# Substitutions in a nanobody against a Paenibacillus LpdD-like protein

The target is the LpdD-like chaperone-like domain-containing protein from Paenibacillus.

Target sequence: MSETYNEAVLPGADIRVEAIRQGRDWLFLVSGGDAHIGAVSTSWIEAGQWKVATHTVPGHREDELSAAMALHAAEALGTTVTVAAGIHYDKLRKEDIAEVVEQAWRRFTIELDRVSR

Starting nanobody, numbered sequentially along the chain: QWQLVESGGGLVQAGGSLRLSCTASGFIAWLPVMGWYRQTAGNEREWVAFITLLGSTNYADSVKGRFTISRDNAKNTVYLQMNSLKPEDTAVYYCAAAPNARRILTGSAVYWGQGTPVTVSS

Here is the predicted structure of the unmutated complex.
């Protein structure tokens, strides 16, 4: 006997982060809920300054999160990082958004630490 | 584009209080660490406090017990409640955002606000 957990899924509880190596560089996939890509951000260093560029599916707020994660990971790893984010939960209250973002950062930080050492 | 917009600075008598606000927009609203620095004339910027997205707080020894940092994630706003102000708290206060605590603590924060002046008169 099995039950589906999608009826009882708490916001952010199912967030997954997967790191994929591209030579010395990294790509991170961040997914949760109805996990289709909402934004992709790449961060790189140029003349001593960390830069970031983002492509967004209109109507999504993952652009800001993916940009922040790409910047953080690129600085931490010392290399170019792309973050693709697809996090969507229906009927999310404003106060629940912070919980989802906090869970995303927790999972992201765990994976980032693993790949850095 | 991104912005860090500070408000709440001003002139206050010693023993008084002020509440500073910093509202983030664009991608920096999602950076894991936000905080406050201050700068007095002729000196380097001094770290004051930071807060993480999860709500963990840290303070410089000089402000512990008098200043409280908090955040409202629904408004992307960080607050610095400054109580029991002293003339030595006179400074320009800068909001900062950074990808990690090390950057905010070392003064190599990635993004800075324009600053809001605070004057504490005796």
């Amino acid at each position: 006997m099995s039950e589906t957990y999608n009826e009882a899924v708490l916001p952010g509880a199912d967030i997954r982060v997967e790191a994929i190596r591209q030579g010395r560089d990294w790509l991170f996939l961040v997914s949760g809920g109805d996990a289709h890509i909402g934004a992709v951000s790449t961060s790189w260093i140029e003349a001593g300054q960390w830069k970031v560029a983002t492509h967004t599916v209109p109507g999504h707020r993952e652009d800001e999160l993916s940009a922040a994660m790409a910047l953080h990971a690129a600085e931490a790893l010392g290399t170019t990082v792309t973050v693709a984010a697809g996090i969507h939960y229906d009927k999310l209250r404003k106060e629940d958004i912070a919980e989802v973002v906090e869970q995303a950062w927790r999972r992201f930080t765990i994976e980032l630490d693993r790949v850095s050492r | 584009q991104w912005q860090l917009v500070e408000s709440g600075g001003g002139l206050v008598q010693a023993g008084g209080s002020l509440r500073l606000s910093c509202t983030a927009s664009g991608f920096i609203a999602w950076l894991p660490v936000m905080g406050w620095y201050r700068q007095t004339a002729g000196n380097e910027r001094e770290w004051v406090a930071f807060i993480t997205l999860l709500g963990s707080t840290n303070y410089a020894d000089s402000v512990k017990g008098r200043f409280t940092i908090s955040r409202d994630n629904a408004k992307n706003t960080v607050y610095l409640q400054m109580n029991s102000l002293k003339p030595e708290d006179t400074a320009v206060y800068y909001c900062a955002a950074a990808p990690n605590a090390r950057r905010i603590l070392t003064g190599s924060a990635v993004y800075w606000g324009q600053g809001t002046p605070v004057t504490v008169s005796s």

None of these binders has been made or assayed; all structures and binding outcomes are computed predictions.

## Trial 1: Arg103Lys

One would expect the Arg103Lys variant to bind about as tightly as the starting design, our first incumbent. This CDR3 substitution keeps the positive charge but trades a guanidinium group for an amine. Neither version can be placed reliably on the target, so there are no contacts to compare, and Arg103 stays.

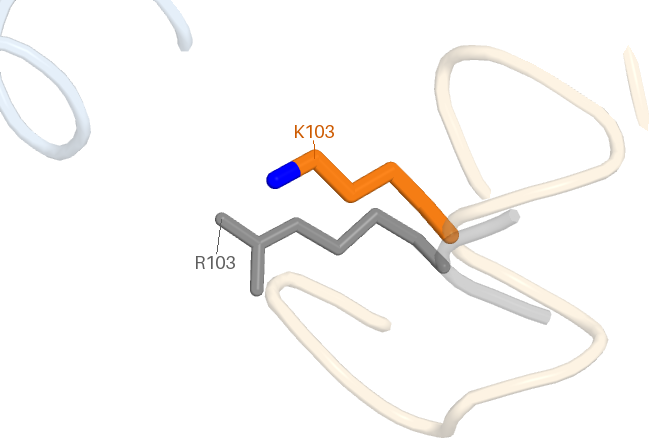
Arg103Lys, with the old binder laid onto the new pose, the old side chain gray and the new one orange; target residues, blue in the close-ups, are here too distant to draw. In every panel, a dashed line is a polar contact in that particular model; a bond that most other predictions lack is treated as absent in the text.

## Trial 2: Trp30Pro

Here is what Trp30Pro is predicted to do: it lowers affinity. Proline removes a large aromatic surface and a backbone NH from CDR1, and it restricts the loop's shape. Any of these could matter, but neither design has a dependable pose to tell us which. Trp30 is kept.

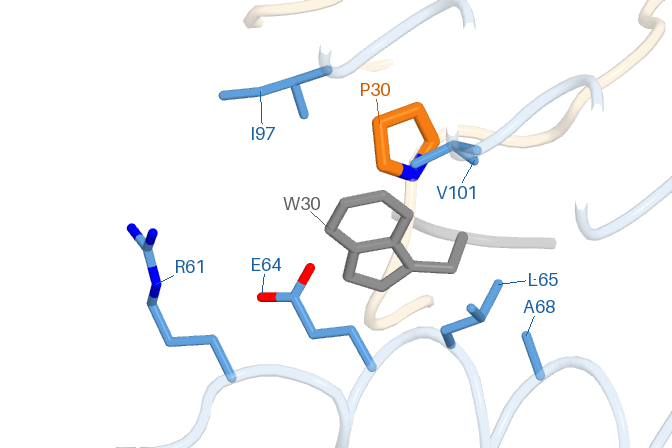
Trp30Pro, with target residues including Glu64, Leu65, Ala68 and Val101.

## Trial 3: Tyr111Lys

The modelled interaction of the Tyr111Lys variant keeps roughly the strength of the incumbent's. An aromatic ring in CDR3 gives way to a flexible, positively charged side chain, but the binding geometry is uncertain both before and after. The starting design remains the incumbent.

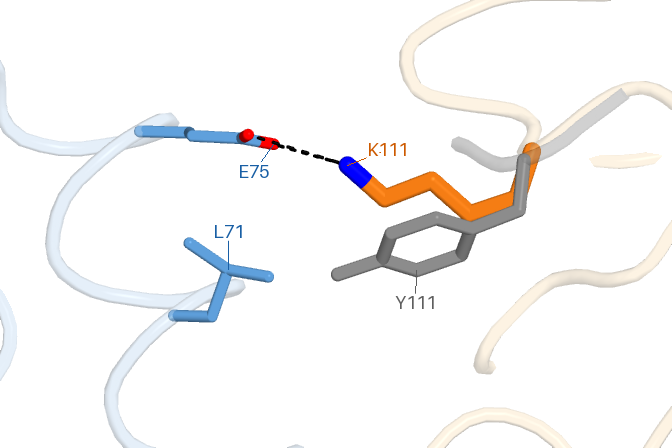
Tyr111Lys near target Leu71 and Glu75, with the old binder laid onto the new pose.

## Trial 4: Phe27Arg

For Phe27Arg, the predicted binding verdict is unfavorable. Replacing a hydrophobic ring in CDR1 with a charged side chain might cost packing, either within the loop or against the target. With no trustworthy pose for either design, that is only a chemical guess. Phe27 stays.

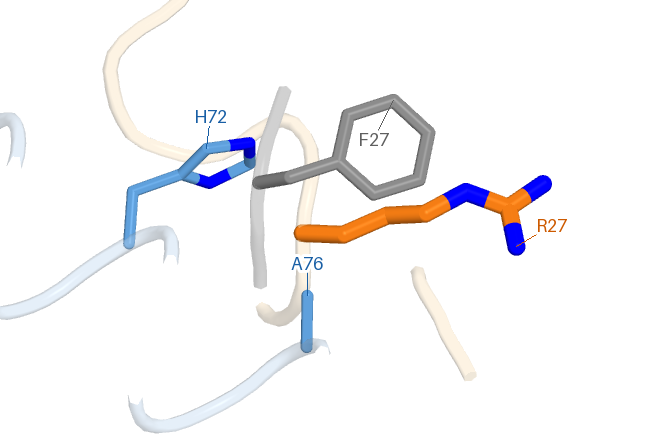
Phe27Arg near target His72 and Ala76, with the old binder laid onto the new pose.

## Trial 5: Pro99Ser + Tyr111Leu

The Pro99Ser + Tyr111Leu variant would be expected to bind about as well as the incumbent. Both substitutions lie in CDR3, where serine frees the backbone and leucine replaces a phenol with an aliphatic group. The binder still finds no well-defined position, and neither substitution is kept.

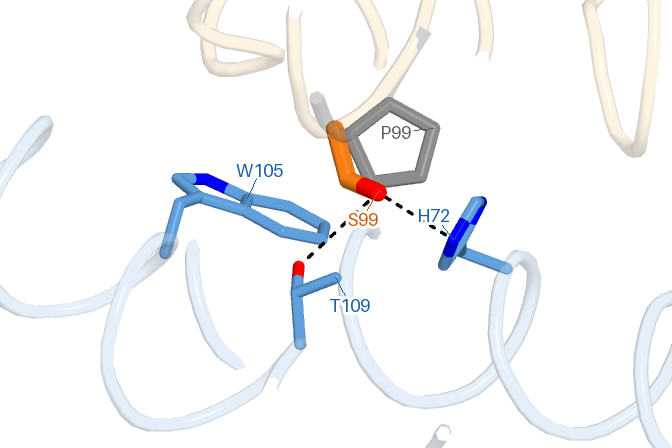
Pro99Ser near target His72, Trp105 and Thr109, with the old binder laid onto the new pose.

## Trial 6: Asn100Asp

The computed effect of Asn100Asp is to raise affinity. This CDR3 substitution adds a negative charge with almost no change in size, and the binder now adopts a credible pose. Asp100 itself only grazes target Thr109, so its contacts do not explain the gain. It may help organize a loop that also carries Arg102 and Arg103. The variant becomes the incumbent.

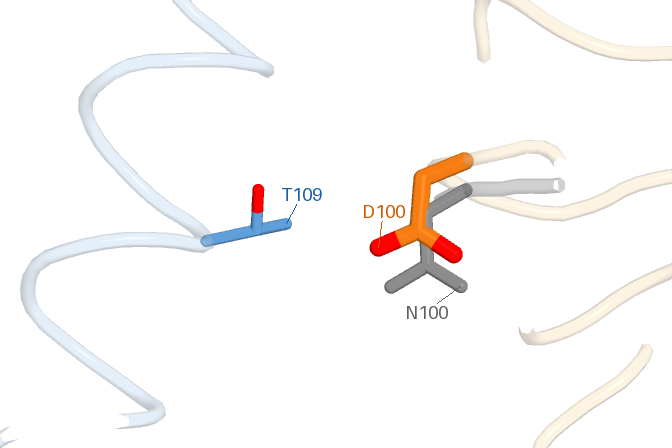
Asn100Asp beside target Thr109, with the old binder laid onto the new pose.

## Trial 7: Tyr111Arg

With Tyr111Arg, the predicted interaction gains strength over the incumbent's. The binder's Tyr111 hydrogen-bonds to Glu75 on a target helix, whereas arginine forms a salt bridge with that glutamate and also packs against target Leu71. The gain plausibly comes from pairing the carboxylate with a full positive charge on a side chain long enough to lie against the helix. Arg111 is carried forward.

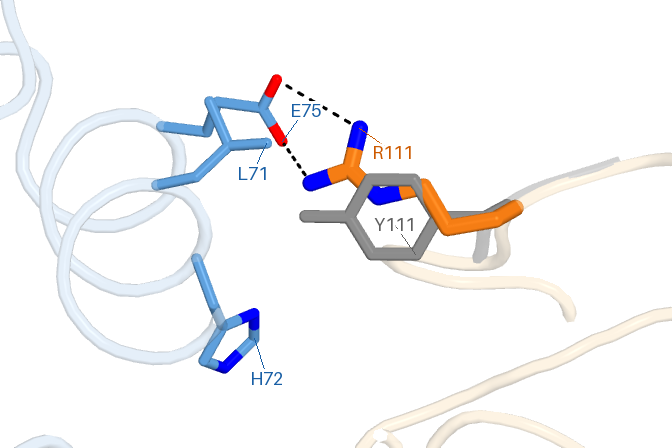
Tyr111Arg, with target Leu71, His72 and Glu75.

## Trial 8: Gly26His + Ala109Gly

Looking at Gly26His + Ala109Gly, the computed verdict is favorable. Before and after, binder position 26 in CDR1 only brushes target Glu64, and binder position 109 in CDR3 hardly reaches target His72.

The contacts change elsewhere. Binder Pro99 and Arg103 now pack against target Thr109, and Arg103 hydrogen-bonds to target His72, while binder Thr52 loses its hydrogen bond to target Glu102. This suggests that CDR3 settles differently, although neither substitution can be credited alone. Both join the incumbent.

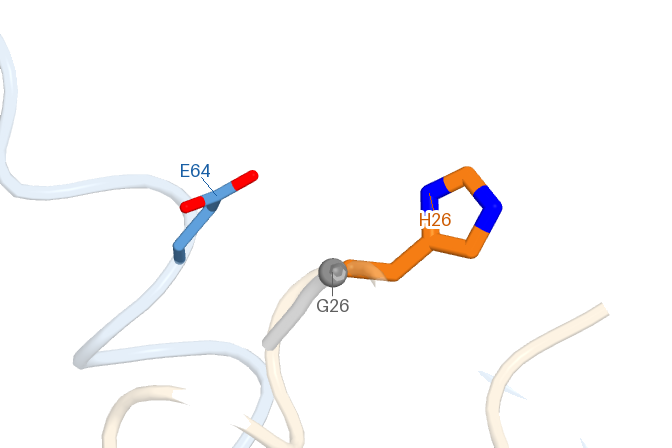
Gly26His, with target Glu64.

## Trial 9: Trp30Met + Pro99Leu

One would expect Trp30Met + Pro99Leu to bind more tightly than the incumbent. In CDR1, Trp30 packs against target Glu64, Leu65 and Val101, hydrogen-bonds to Glu64 and makes a backbone hydrogen bond with target Trp105. Met30 holds no lasting contact. In CDR3, Leu99 keeps the proline's packing against target Trp105 and Thr109 but gives up target His72.

Meanwhile, binder Ile28 takes over target Val52 and Ala67 from binder Phe27, which also leaves target Ala68, and binder Gln1 gains a hydrogen bond to the backbone of target Trp50. The local losses do not explain an improvement, so the benefit may lie in this wider reseating. Both substitutions are carried forward, their separate contributions unknown.

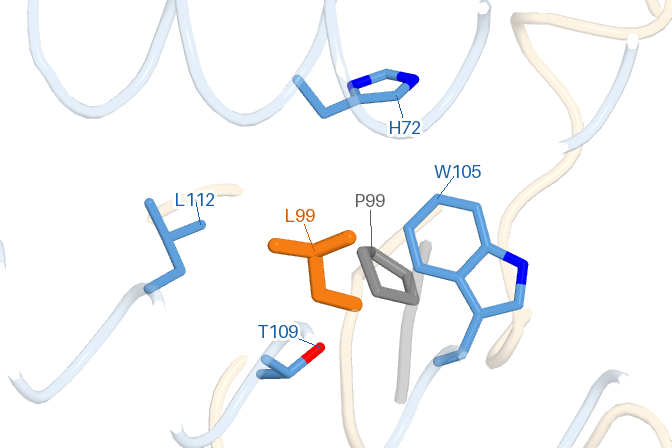
Pro99Leu, with target His72, Trp105, Thr109 and Leu112.

## Trial 10: Leu31Thr + Arg111Gln

Here is what Leu31Thr + Arg111Gln does in the prediction: it lowers affinity sharply. In the incumbent, Leu31 of CDR1 rests against target His72 and Trp105, and Arg111 pairs with target Glu75. The variant has no reliable pose. Threonine offers less nonpolar surface and glutamine has no charge, so either could be responsible. Neither is kept.

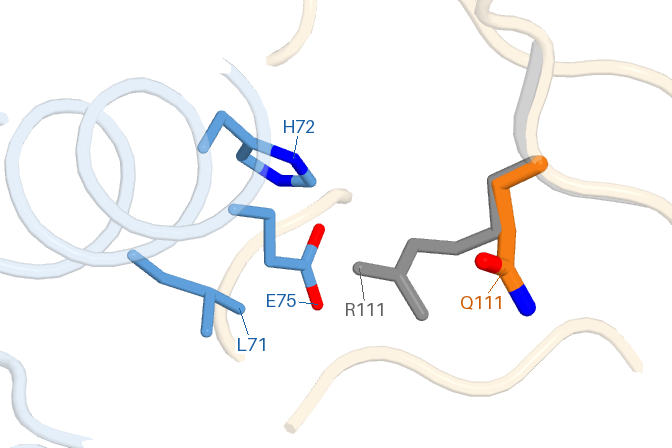
Arg111Gln near target Leu71, His72 and Glu75, with the variant laid onto the earlier design's pose.

## Trial 11: Arg103His

The modelled interaction of the Arg103His variant loses much of the incumbent's strength. Binder Arg103 by now forms a salt bridge with target Asp113, whereas the shorter, mostly neutral histidine only skims that residue and target Thr109. In the framework, Gln1 loses its hydrogen bond to target Trp50, and Trp2 comes off target Trp50 and Lys51. The salt bridge may therefore help hold the whole binder in register. Arg103 stays.

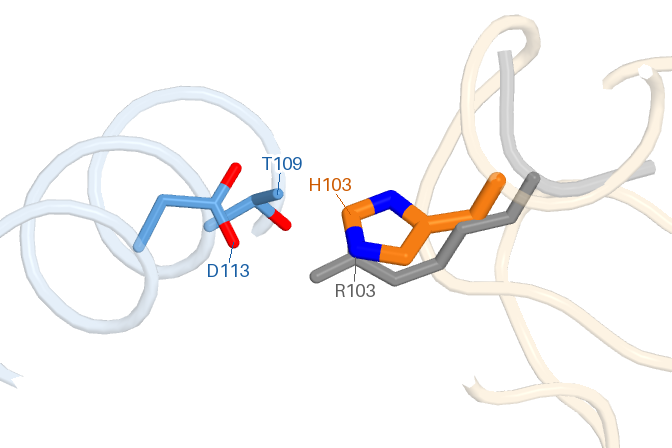
Arg103His, with target Thr109 and Asp113.

## Trial 12: Leu31Gln + Leu99Gln

For Leu31Gln + Leu99Gln, the predicted verdict is strongly unfavorable. These leucines converge from CDR1 and CDR3 on target Trp105, and with both replaced the binder cannot be placed with confidence. Burying polar amides against the indole probably carries a desolvation cost that leucine avoids. The incumbent stands.

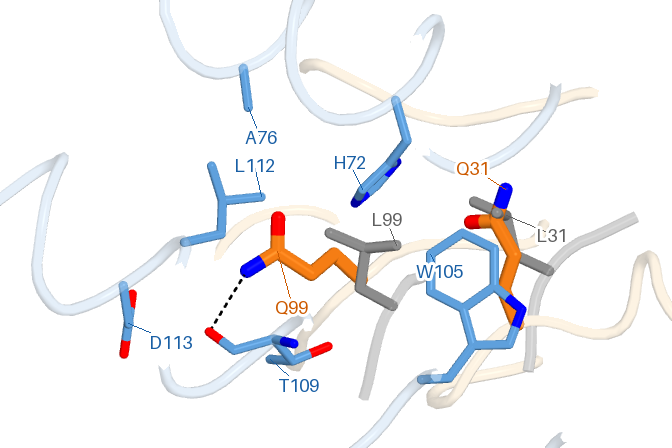
Leu31Gln + Leu99Gln, with target residues including His72, Trp105 and Thr109.

## Trial 13: Ile28Ala + Leu31Phe

The Ile28Ala + Leu31Phe variant would be expected to bind far more weakly than the incumbent. Ile28 of CDR1 sits among target Val52, Ala67, Ala68 and Leu71, where a strand meets a helix, and makes a backbone hydrogen bond with target His72. The variant has no convincing pose. Alanine may underfill that patch, or phenylalanine may crowd target His72 and Trp105; the trial cannot separate the two. Both are dropped.

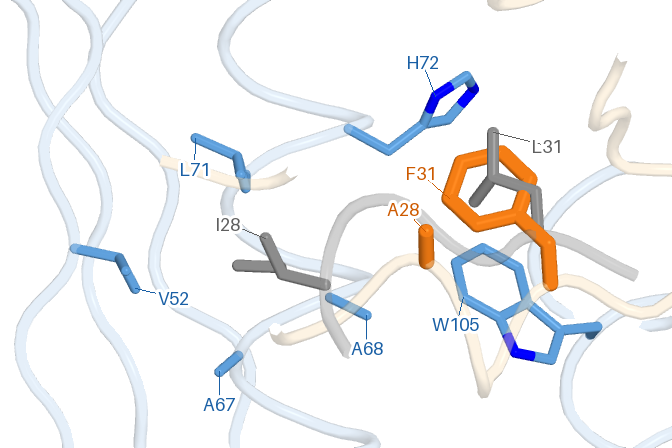
Ile28Ala + Leu31Phe, with target Val52, Ala67, Ala68, Leu71, His72 and Trp105.

## Trial 14: Leu99Asp + Arg111Lys

The computed effect of Leu99Asp + Arg111Lys is a large drop in affinity. Binder Lys111 preserves the salt bridge with target Glu75. Binder Asp99 packs against target His72, Trp105 and Thr109, adding a hydrogen bond to His72 and a backbone hydrogen bond with Thr109.

Elsewhere, binder Ile28 loses its backbone hydrogen bond with target His72, and binder Trp2 leaves target Lys51, although a like-charge approach between binder Asp100 and target Asp113 is relieved. Burying a carboxylate may cost more than the new bonds repay, but the lysine could share the blame. The incumbent is unchanged.

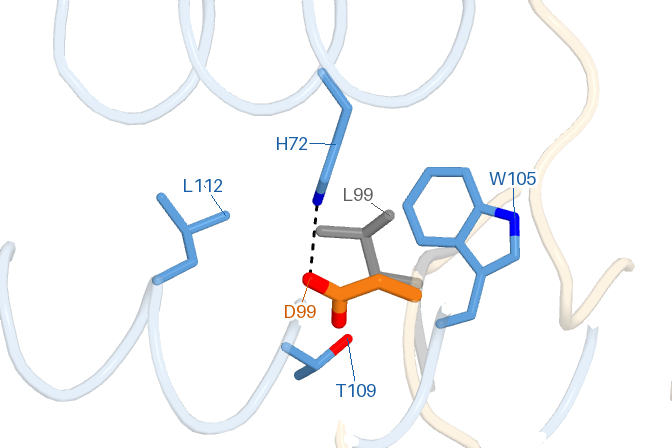
Leu99Asp, with target His72, Trp105, Thr109 and Leu112.

## Trial 15: Leu99Val

With Leu99Val, the predicted interaction is far weaker than the incumbent's. Valine keeps target Trp105 but exchanges target Thr109 for His72. Binder Phe27 regains target Ala67, while binder Trp2 loses its packing along the target strand at Trp50, Lys51 and Val52. Hydrophobicity alone seems insufficient here: the shorter, beta-branched side chain may shift how the binder sits. Leu99 stays.

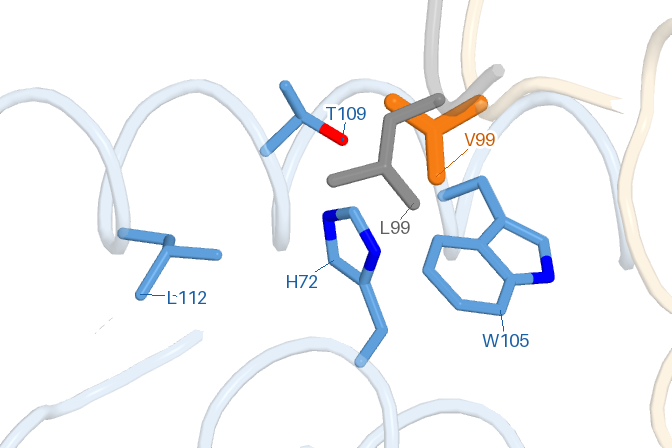
Leu99Val, with target His72, Trp105, Thr109 and Leu112.

## Trial 16: Ile28Leu + Leu54Gly

Looking at Ile28Leu + Leu54Gly, the modelled verdict is heavily unfavorable. Leu54 of CDR2 lies against Ala98, Glu99 and Glu102 on a target helix, and glycine removes that side chain altogether. Leucine at binder position 28 keeps isoleucine's volume but moves its branch, which might spoil the fit near target Val52. No reliable pose remains to show which matters more, and neither is kept.

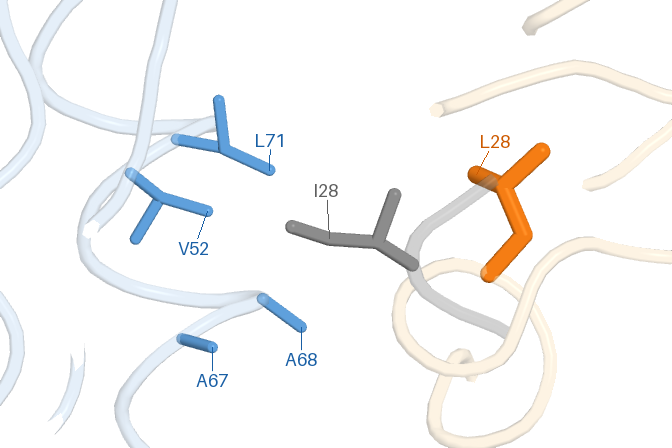
Ile28Leu, with target Val52, Ala67, Ala68 and Leu71.

## Trial 17: Leu54Trp + Arg111Tyr

One would expect Leu54Trp + Arg111Tyr to bind much more weakly than the incumbent. The pose again becomes uncertain. Tyrosine cannot form the salt bridge with target Glu75 and already fares worse than arginine in trial 7. Tryptophan may also be too bulky for the leucine's place against target Ala98, Glu99 and Glu102, though its effect is not isolated. The incumbent holds.

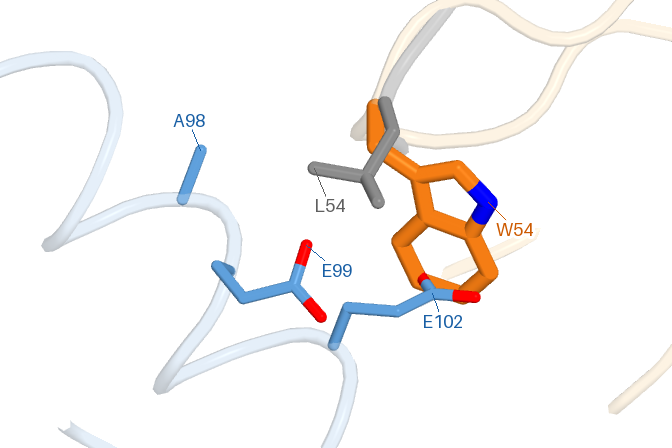
Leu54Trp near target Ala98, Glu99 and Glu102, with the variant laid onto the earlier design's pose.

## Trial 18: Arg111Gly

Here is what Arg111Gly is predicted to do: it greatly lowers affinity. The side chain that pairs with target Glu75 is gone, and the binder no longer has a well-defined pose. This single substitution points to Arg111 as an anchor, although glycine's backbone flexibility may add to the loss. Arg111 stays.

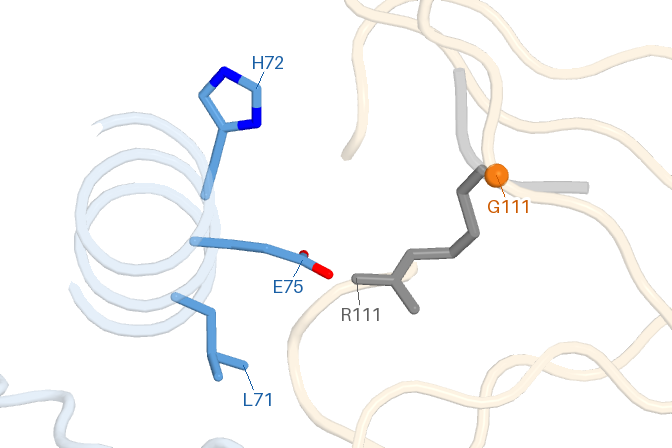
Arg111Gly, with target Leu71, His72 and Glu75.

## The overall best design

The best design is the incumbent from trial 9, which carries Gly26His + Trp30Met + Pro99Leu + Asn100Asp + Ala109Gly + Tyr111Arg. It is predicted to bind far better than the starting design, and its interface is modelled with confidence.

Final sequence: QWQLVESGGGLVQAGGSLRLSCTASHFIAMLPVMGWYRQTAGNEREWVAFITLLGSTNYADSVKGRFTISRDNAKNTVYLQMNSLKPEDTAVYYCAAALDARRILTGSGVRWGQGTPVTVSS

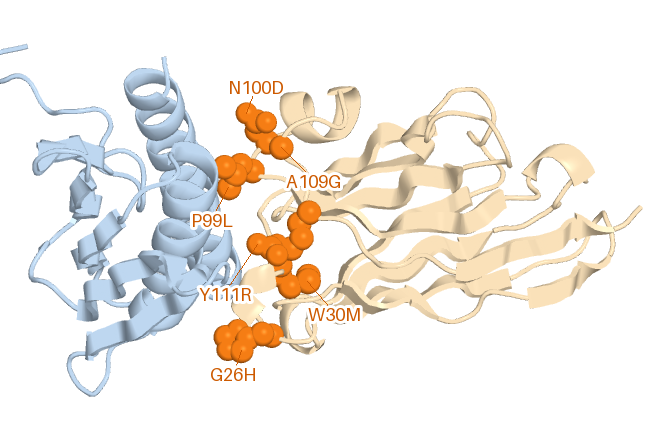
The whole final complex, with the target pale blue, the binder pale orange and the side chains that differ from the start as orange spheres.

## What this target wants from a binder

The predictions favor well-fitted aliphatic side chains across the target's helices. Binder Ile28 covers target Val52, Ala67, Ala68 and Leu71, while binder Leu31, Pro32 and Leu99 gather around target Trp105. In CDR2, Leu53 and Leu54 cover target Ala98, Glu99, Val101 and Glu102, and framework Gln1 and Trp2 extend the interface onto the target strand around Trp50.

They also favor arginines facing the target's carboxylates: binder Arg111 for target Glu75, and binder Arg102 and Arg103 for target Asp113. Aspartate is preferred to asparagine at binder position 100, perhaps for the sake of loop shape, even though it ends up near target Asp113.

The clearest things to avoid, each shown by a single substitution, are removing the charge at binder position 103 or 111 and shortening Leu99 to valine. Polar residues at binder positions 31 and 99, and changes of size or branching at 28, 31 and 54, also look unfavorable, though that evidence comes from paired substitutions. At those sites the predictions favor keeping isoleucine at 28 and leucine at 31, 54 and 99.